Q: The target is an acyl-CoA N-acyltransferase from Pleosporales, possibly one domain of it, and the binder is a 66-residue minibinder. Here are the two sequences.
Target: MSEKTRETDVFYDLRKASFPADLNAVRTLFTEYTSTLGIDLSYQNYQDELANLPGKYDASSSGTIILCFMSPTSNCMSECIVGCAAVRAFPSRPSACELKRFYLVPEARGCGLGRKLLEQVVTDAKALGYKEILLDTLAHMGAARGMYRSFGFEEVEKYYDTPIEGTIFMKLDLEDKSELIESNKNLVA
Starting binder: QNLLNSPAFRILVPTFVALRKELRRFAEELEDEGDEEEREEALEEKRREIRRRMEEAYEEFKREQQ

Computed backbone of the complex, before any changes:
């Protein structure tokens, strides 16, 4: 009876990147991600990000990096890495984080891993105390935009200036109305 | 250290993806059925089957690397 509530889904694994152990894997995935964008991101900022990983994604900066593996419950994670996602604080809005570097290799697409990775991003963002997740994406990346919308992200006004035309800004609200009531109680106390 | 060109990536990832797609398709076909307890039991059984096949593919891969 209660056993069917315990999912033994072992077709993938998600875990937080640790440093220095995962440095090579994260650099590889970030490099794959940027190579597929088809746009010129500022290499000076990107190269600095790579050189200083985990940088703003470190736990001491209220960030995290999630790695995605195809795994049958064994220790094959380093050999079957297929994707990543990164979360960092948004500096001008303390209750918000940014979802960055969301990437699955082409070979791993179309089997539901993107939604699982986003679910983990939401879980980790909540655990870090954020009330909303912000992201930007390119208009021509229709599959990614579709997935974000189906997960509940909504388009919003731009929240930073970008030289890349066609950038679309999206937000997911993490806040529970019940938690808002409890927060107001704490403030009054 | 090209993690995305390893034998594991080239062999196991496509196999695991195919098995995961099979599970998703099975689950999607069940969502239109009326009896939730029967759907849940069937889905759990399918998950166990797919997990076993995934584990078997991994063990076969490991044997061939020996």
């Amino acid at each position: 009876m209660s056993e069917k509530t315990r999912e033994t889904d072992v077709f993938y694994d998600l875990r937080k990147a640790s440093f220095p152990a995962d440095l090579n894997a994260v650099r590889t995935l970030f490099t794959e991600y940027t190579s597929t964008l088809g746009i010129d991101l500022s290499y000076q900022n990107y190269q600095d990000e790579l050189a200083n990983l985990p940088g703003k994604y470190d736990a001491s900066s209220s960030g995290t990096i999630i790695l995605c593996f195809m795994s049958p419950t064994s220790n094959c994670m380093s050999e079957c890495i297929v994707g990543c996602a990164a979360v960092r604080a948004f500096p001008s809005r303390p209750s918000a984080c940014e979802l960055k570097r969301f990437y699955l290799v082409p070979e791993a697409r179309g089997c539901g891993l993107g939604r699982k990775l986003l679910e983990q991003v939401v879980t980790d963002a909540k655990a870090l105390g954020y009330k909303e997740i912000l992201l930007d994406t390119l208009a021509h990346m229709g599959a990614a935009r579709g997935m974000y919308r189906s997960f509940g992200f909504e388009e919003v006004e731009k929240y930073y200036d970008t030289p890349i035309e066609g950038t679309i800004f999206m937000k997911l609200d993490l806040e529970d109305k019940s938690e808002l009531i409890e927060s107001n109680k704490n403030l009054v106390a | 250290q090209n993690l995305l060109n390893s034998p594991a990536f080239r062999i196991l990832v496509p196999t695991f993806v195919a098995l995961r797609k099979e599970l998703r398709r099975f689950a999607e076909e069940l969502e239109d059925e009326g009896d939730e307890e029967e759907r849940e039991e069937a889905l759990e059984e399918k998950r166990r089957e797919i997990r076993r096949r995934m584990e078997e593919a991994y063990e076969e891969f490991k044997r061939e690397q020996q």
Where does the binder sit?

A: On a patch made from several parts of the target: helix residues such as Asp9, Thr28, Glu32, Cys76, Glu79 and Ala108, strand residues Met70 and Val82, and loop residues including Phe11, Pro72, Cys80 and Cys111. The binder covers it with an N-terminal loop (Leu3, Leu4), most of helix 1 (Ala8 to Arg24) and one face of helix 2 (Ile50 to Tyr58). The structures are computed, and so is every verdict on whether a substitution helps, harms or leaves binding alone; nothing here is measured.

Q: Weaker or stronger: the mutant with phenylalanine 9 to tyrosine and arginine 20 to isoleucine?

A: Far weaker, by prediction. Both residues are on helix 1. In the starting design Phe9 packs against target Val105 and Glu107, while Arg20 forms a salt bridge with Asp9, hydrogen-bonds to the backbone of Cys111 and packs on Tyr12, Cys111 and Leu113. With both changed, the model finds no placement it trusts. Isoleucine cannot replace arginine's charge, which may contribute, but the pair leaves the blame undivided. The starting design remains the working design.

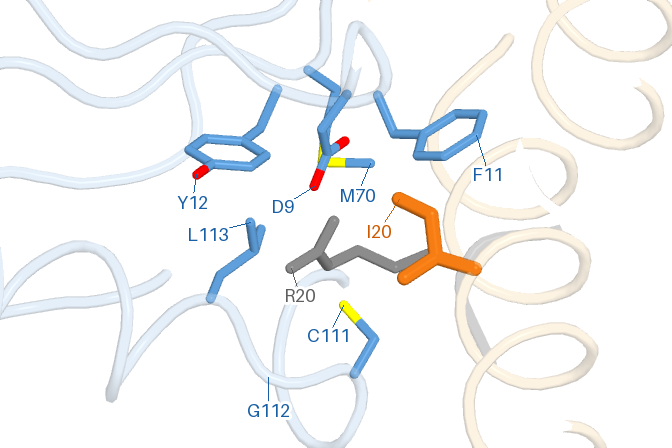
Arginine 20 to isoleucine, old side chain gray and new one orange, beside target residues in blue including Asp9, Tyr12, Cys111 and Leu113. Dashes in these pictures mark polar contacts in a single prediction; the text goes by what most predictions agree on, which may be fewer bonds.

Q: Is the mutant with valine 17 to arginine and glutamate 44 to aspartate predicted to be the better binder?

A: No, predicted far worse. Val17, on helix 1, rests on target Ala108 and Cys111; Glu44, on helix 2, has no lasting contact with the target. The mutant's docking becomes uncertain throughout. A likely reason is that a long, charged arginine suits a spot filled by a small apolar side chain poorly. The working design is unchanged.

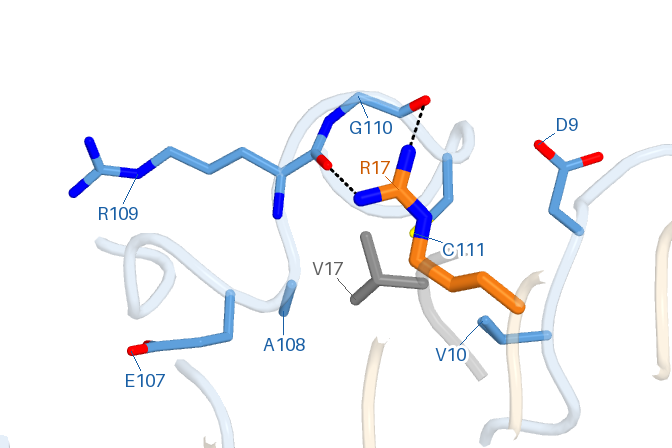
Valine 17 to arginine, with target residues including Glu107, Ala108 and Cys111.

Q: Consider this statement: phenylalanine 9 to tyrosine with arginine 47 to glutamate would impair recognition of the target. True?

A: True, recognition would be badly impaired, according to the prediction. Phe9 again gives up its packing on Val105 and Glu107, and Arg47, on helix 2, had only a light touch on target Phe11. No reliable pose emerges. Tyrosine adds a polar hydroxyl to a side chain that was purely apolar, a possible cause, though the charge reversal at 47 came with it. Neither substitution is kept.

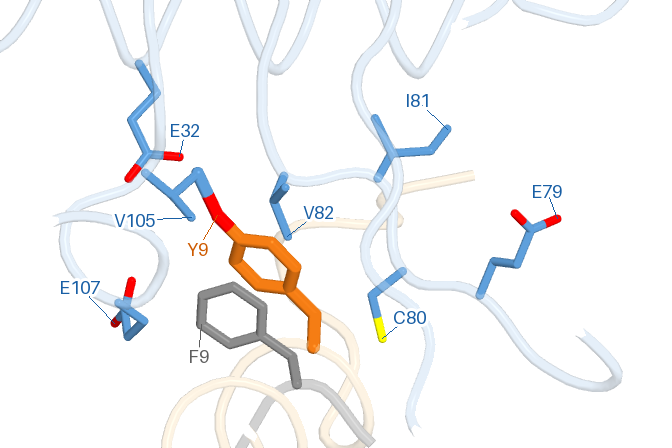
Phenylalanine 9 to tyrosine, with target residues including Val82, Val105 and Glu107.

Q: Weaker or stronger: the mutant with serine 6 to threonine and arginine 47 to proline?

A: Much weaker, as predicted. Ser6, in the N-terminal loop, grazes target Glu79, and Arg47 grazes Phe11, so little direct contact was at stake. Yet the predicted complex loses its definition. Proline tends to disrupt a helix, and position 47 lies within helix 2, so damage to the binder's own fold is a plausible explanation. The working design stands.

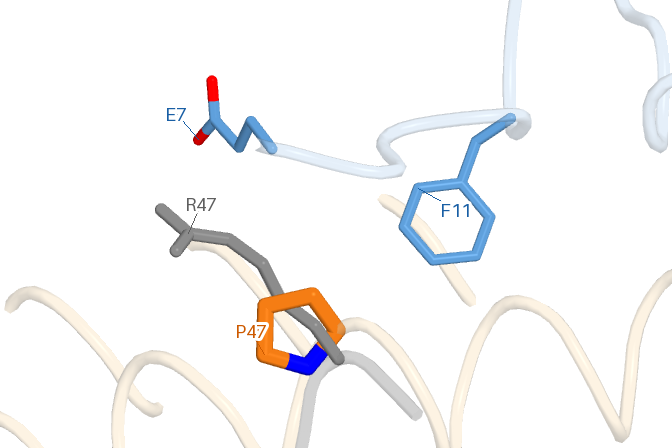
Arginine 47 to proline, with target residues Glu7 and Phe11.

Q: Is the mutant with glutamine 1 to serine and alanine 8 to leucine predicted to be the better binder?

A: No, predicted worse. Gln1 sits at the start of the loop and only brushes target Asn24. Ala8, on helix 1, packs on Glu79. Neither new side chain can be placed with confidence. Leucine is much bulkier than alanine and may crowd this spot, but the two substitutions are not separated. The working design carries on as before.

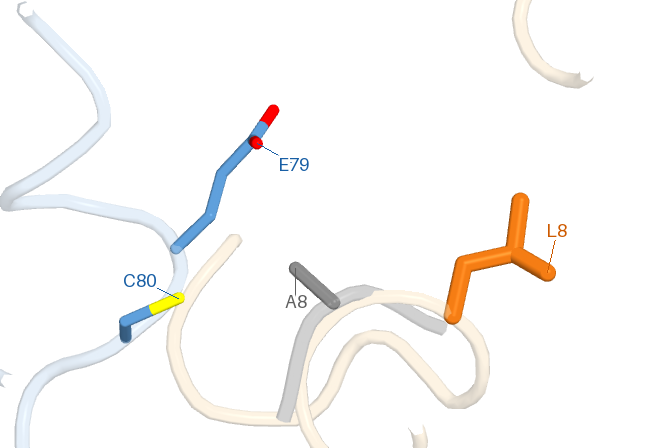
Alanine 8 to leucine, with target residues Glu79 and Cys80.

Q: Consider this statement: leucine 4 to isoleucine with alanine 8 to proline would impair recognition of the target. True?

A: True, and the predicted impairment is large. Leu4, in the loop, packs on target Thr28, Glu32 and Val105; Ala8 packs on Glu79. Neither contact survives in a pose the model trusts. Proline on helix 1 may disturb the helix, while isoleucine is a gentler change of shape; which one matters more cannot be read from this pair. Both are dropped.

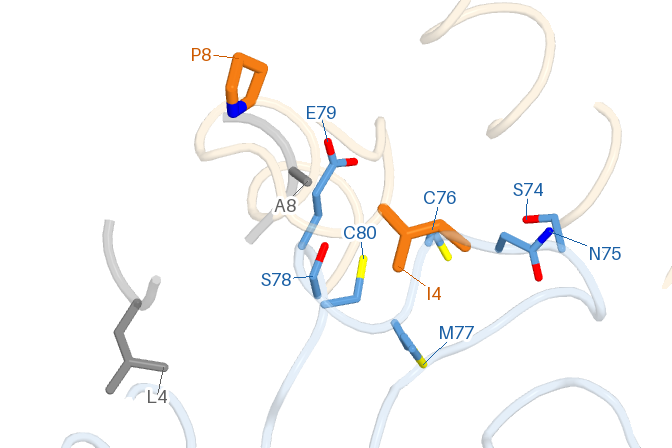
Leucine 4 to isoleucine and alanine 8 to proline, with target residues including Cys76, Glu79 and Cys80.

Q: Weaker or stronger: the mutant with glutamate 40 to tyrosine and glutamate 55 to alanine?

A: Neither; predicted binding is about the same. Both residues are on helix 2. Position 40 has no steady target contact before or after. Glu55 packs on target Pro72, and the smaller alanine just touches it. Arg24 also loses its hydrogen bond to the backbone of Gly110. The interface seems to tolerate these small losses, and the working design is retained.

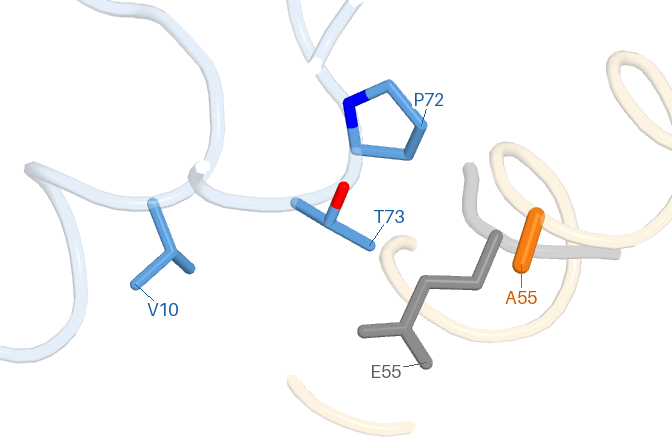
Glutamate 55 to alanine, with target residues Val10, Pro72 and Thr73.

Q: Is the mutant with leucine 4 to isoleucine and valine 17 to threonine predicted to be the better binder?

A: No, predicted far worse. Leu4 had packed on Thr28, Glu32 and Val105, and Val17 on Ala108 and Cys111; now the model cannot settle the complex. Both replacements are close in size to the originals, and the contacts do not explain so large a drop. Neither joins the working design.

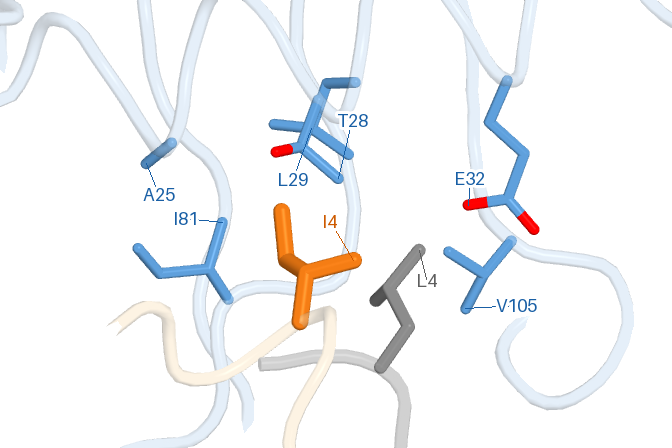
Leucine 4 to isoleucine, with target residues including Thr28, Glu32 and Val105.

Q: Consider this statement: leucine 3 to isoleucine with tyrosine 58 to phenylalanine would impair recognition of the target. True?

A: True, recognition would be impaired, by prediction. In the loop, Leu3 packs on target Ala25 and Ile81; Ile3 keeps Ile81 but trades Ala25 for Thr28. On helix 2, Tyr58 packs on Pro72 and Cys76, and Phe58 holds neither. Lys21 also loses Gly110. The missing contacts at 58 probably contribute, perhaps because phenylalanine lacks tyrosine's polar hydroxyl. The working design keeps Leu3 and Tyr58.

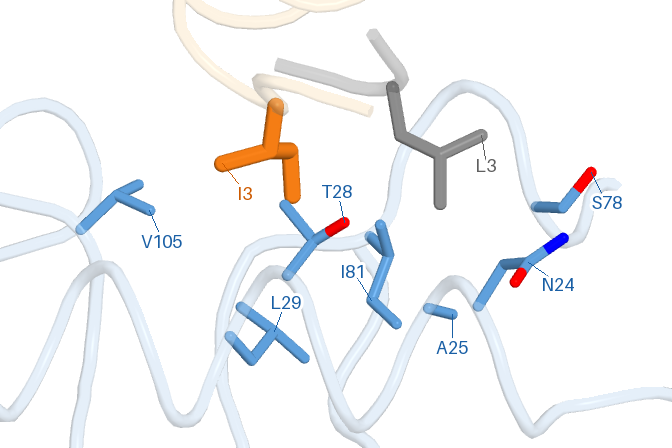
Leucine 3 to isoleucine, with target residues including Ala25, Thr28 and Ile81.

Q: Weaker or stronger: the mutant with lysine 21 to leucine and arginine 24 to phenylalanine?

A: Neither; the prediction puts it level. Both positions are on helix 1. Lys21 packs on target Gly110 and Cys111, and Leu21 keeps only Cys111. Arg24 packs on Cys111 and hydrogen-bonds to the backbone of Gly110; Phe24 merely skims Cys111. Apolar side chains may partly make up for the lost polar contact. Being no better, the pair is set aside.

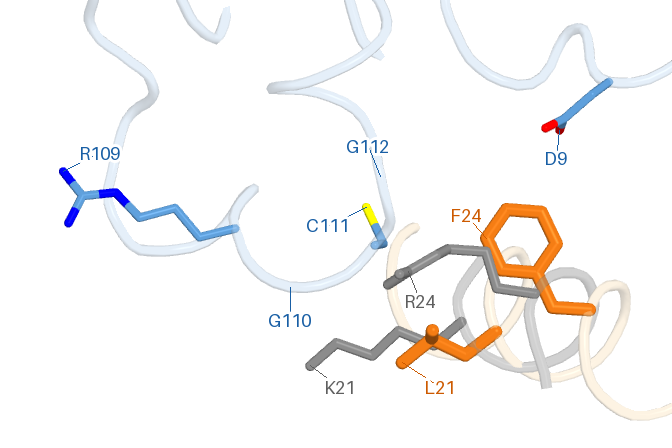
Lysine 21 to leucine and arginine 24 to phenylalanine, with target residues including Gly110 and Cys111.

Q: Is the mutant with valine 17 to threonine and glutamate 55 to isoleucine predicted to be the better binder?

A: Yes, predicted better. Thr17 keeps Val17's packing on Ala108 and Cys111 and adds a hydrogen bond to the backbone of target Glu107. Ile55 touches Pro72 more lightly than Glu55 did, and Arg20 loses Tyr12. Threonine's small size and polar group plausibly help, but the gain belongs to the pair. Both substitutions enter the working design.

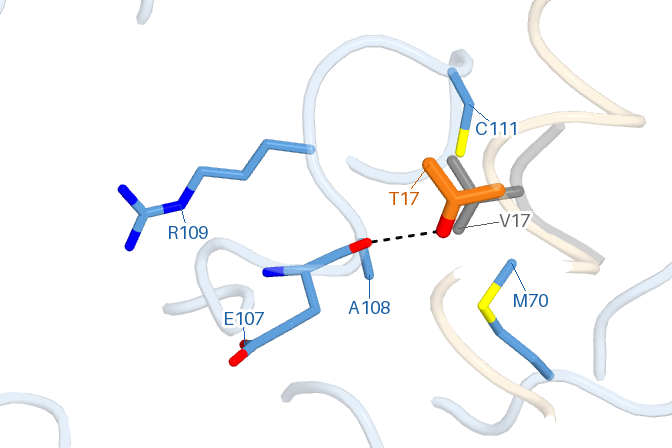
Valine 17 to threonine, with target residues including Glu107, Ala108 and Cys111.

Q: Consider this statement: valine 13 to isoleucine with methionine 54 to phenylalanine would impair recognition of the target. True?

A: True, with a large predicted loss. In the new working design Val13, on helix 1, packs on target Met70, Cys80, Val82 and Glu107, and Met54, on helix 2, packs on Phe11. The mutant has no dependable pose. Both replacements stay apolar, so the contacts give no clear reason. Val13 and Met54 remain.

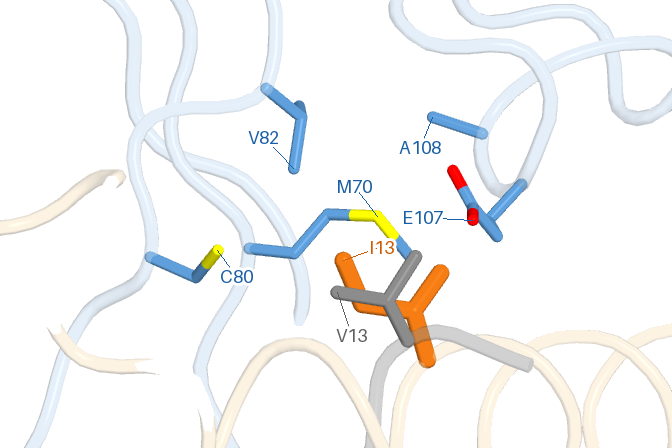
Valine 13 to isoleucine, with target residues including Met70, Cys80, Val82 and Glu107.

Q: Weaker or stronger: the mutant with phenylalanine 9 to methionine and arginine 47 to glutamine?

A: Neither; predicted binding is about equal. Met9 keeps Val105 but loses Glu107. Gln47, where arginine barely met Phe11, now packs on Val10 and hydrogen-bonds to the backbone of target Arg6 and Glu7. Arg24 loses its bond to the backbone of Gly110, while Arg20 gains one to that of Val10. Gains and losses may roughly cancel. The working design is not altered.

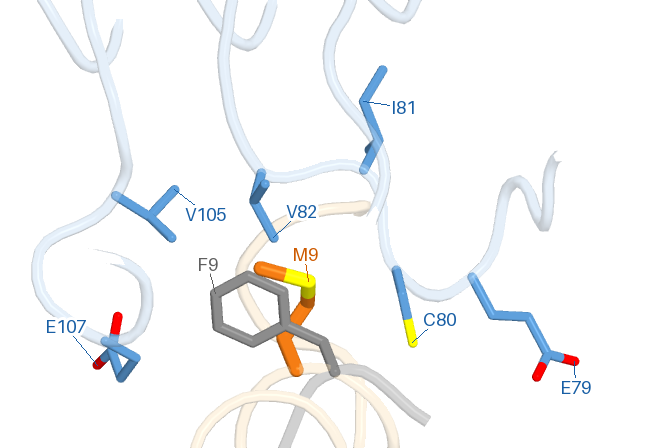
Phenylalanine 9 to methionine, with target residues including Val82, Val105 and Glu107.

Q: Is the mutant with leucine 12 to phenylalanine and phenylalanine 16 to methionine predicted to be the better binder?

A: No, predicted worse. Both are on helix 1. Phe12 packs on target Cys80 just as Leu12 did. Phe16 packs on Met70 and Pro72; Met16 keeps Met70 and swaps Pro72 for Phe11. Nearby, Phe9 loses Glu107, Val13 loses Cys80 and Ile50 loses Phe11. Losing the aromatic ring at 16 may matter, though the pair is not separated. Neither goes forward.

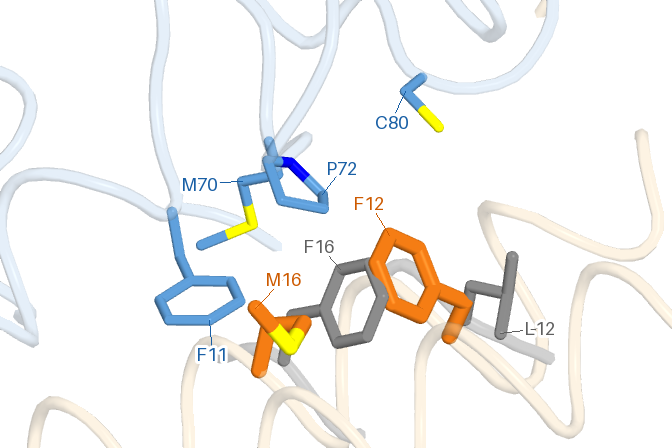
Leucine 12 to phenylalanine and phenylalanine 16 to methionine, with target residues Phe11, Met70, Pro72 and Cys80.

Q: Consider this statement: phenylalanine 16 to glutamate with arginine 24 to glutamate would impair recognition of the target. True?

A: True, and severely, by prediction. Phe16's packing on Met70 and Pro72 and Arg24's contacts with Gly110 and Cys111 are no longer modelled with any confidence. An acidic side chain is a poor match for the apolar surface at Met70 and Pro72, which likely contributes; the charge reversal at 24 may too. The working design keeps Phe16 and Arg24.

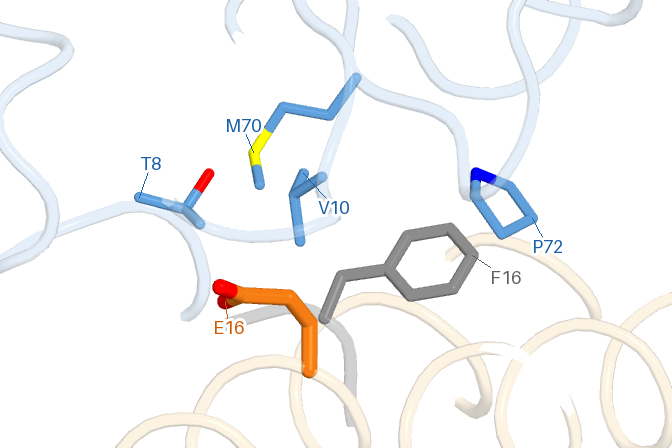
Phenylalanine 16 to glutamate, with target residues Thr8, Val10, Met70 and Pro72.

Q: Weaker or stronger: the mutant with proline 14 to alanine and phenylalanine 16 to tryptophan?

A: Much stronger, as predicted. Trp16 retains Met70 and Pro72 and adds Ser71 and Cys80. Ala14, also on helix 1, packs on target Glu107, where Pro14 had no steady contact. The binder shifts too: Asn2 reaches Ala25, Leu3 moves from Ala25 to Glu79, Phe9 gains Cys80, and Leu4 gives up Glu32 and Val105. Tryptophan's larger aromatic surface plausibly helps, but the credit is shared. Both substitutions join the working design.

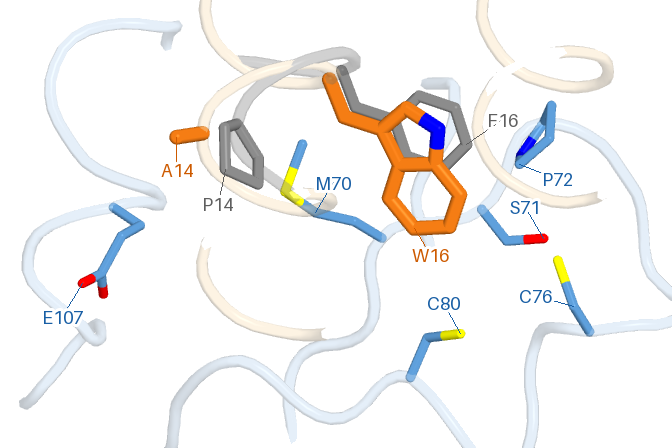
Proline 14 to alanine and phenylalanine 16 to tryptophan, with target residues including Met70, Ser71, Pro72, Cys80 and Glu107.

Q: Is the mutant with arginine 20 to isoleucine and arginine 52 to glutamine predicted to be the better binder?

A: No, predicted comparable. Arg20 hydrogen-bonds to the backbone of target Val10 and Cys111 and packs on Met70, Cys111 and Leu113; Ile20 keeps only Cys111. Position 52, on helix 2, has no steady target contact either way. Remaining apolar contact may offset some of the loss, but the contacts do not fully explain the tie. The working design keeps both arginines.

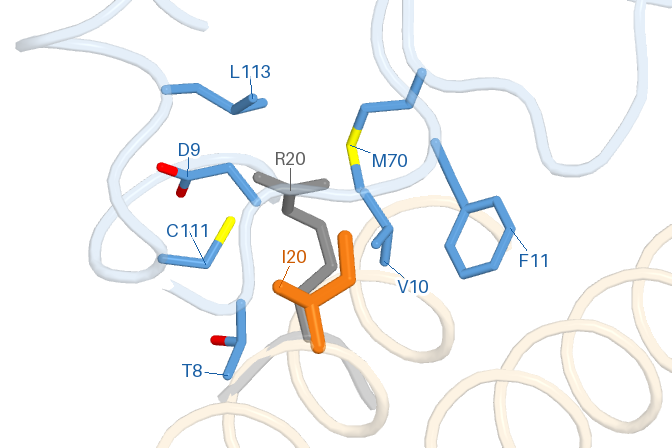
Arginine 20 to isoleucine, with target residues including Val10, Met70, Cys111 and Leu113.

Q: Which design comes out on top, then?

A: The one carrying proline 14 to alanine, phenylalanine 16 to tryptophan, valine 17 to threonine and glutamate 55 to isoleucine. It is predicted to bind far better than the starting design, with a confidently modelled interface.
Final binder: QNLLNSPAFRILVATWTALRKELRRFAEELEDEGDEEEREEALEEKRREIRRRMIEAYEEFKREQQ

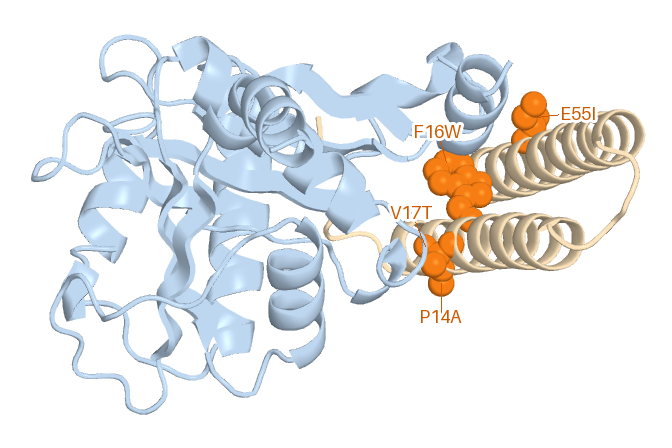
The whole final complex, target pale blue and binder pale orange, with the side chains that differ from the start as orange spheres.

Q: What does this target want from a binder?

A: The predictions favor a broad apolar face on helix 1. Position 16 asks for a large aromatic: tryptophan is in the best design, while methionine and glutamate both appear in weaker mutants. Position 17 favors something small, and threonine can add a hydrogen bond to the backbone of Glu107, though it also appears in one failed pair, alongside isoleucine 4. Position 9 seems to accept phenylalanine or methionine, whereas tyrosine fails in both its pairs. Valine 13 and leucine 4 look best left alone, with the doubt that their replacements were never tested singly.

Around the edge, charge finds partners: in the final model Arg10 bridges to target Glu32 and Glu107, and Lys62 to Glu79. Arg20 and Arg24 bond to the target's backbone, yet apolar replacements there can be tolerated. On helix 2, Ile50, Met54 and Ile55 give apolar contact near Phe11 and Pro72, and Tyr58 packs on Cys76 and hydrogen-bonds to Glu79.

What the predictions advise against is charge at positions 16 and 17, bulk or proline at alanine 8, and proline inside helix 2. Since every mutant paired two substitutions, these remain leanings, not proofs.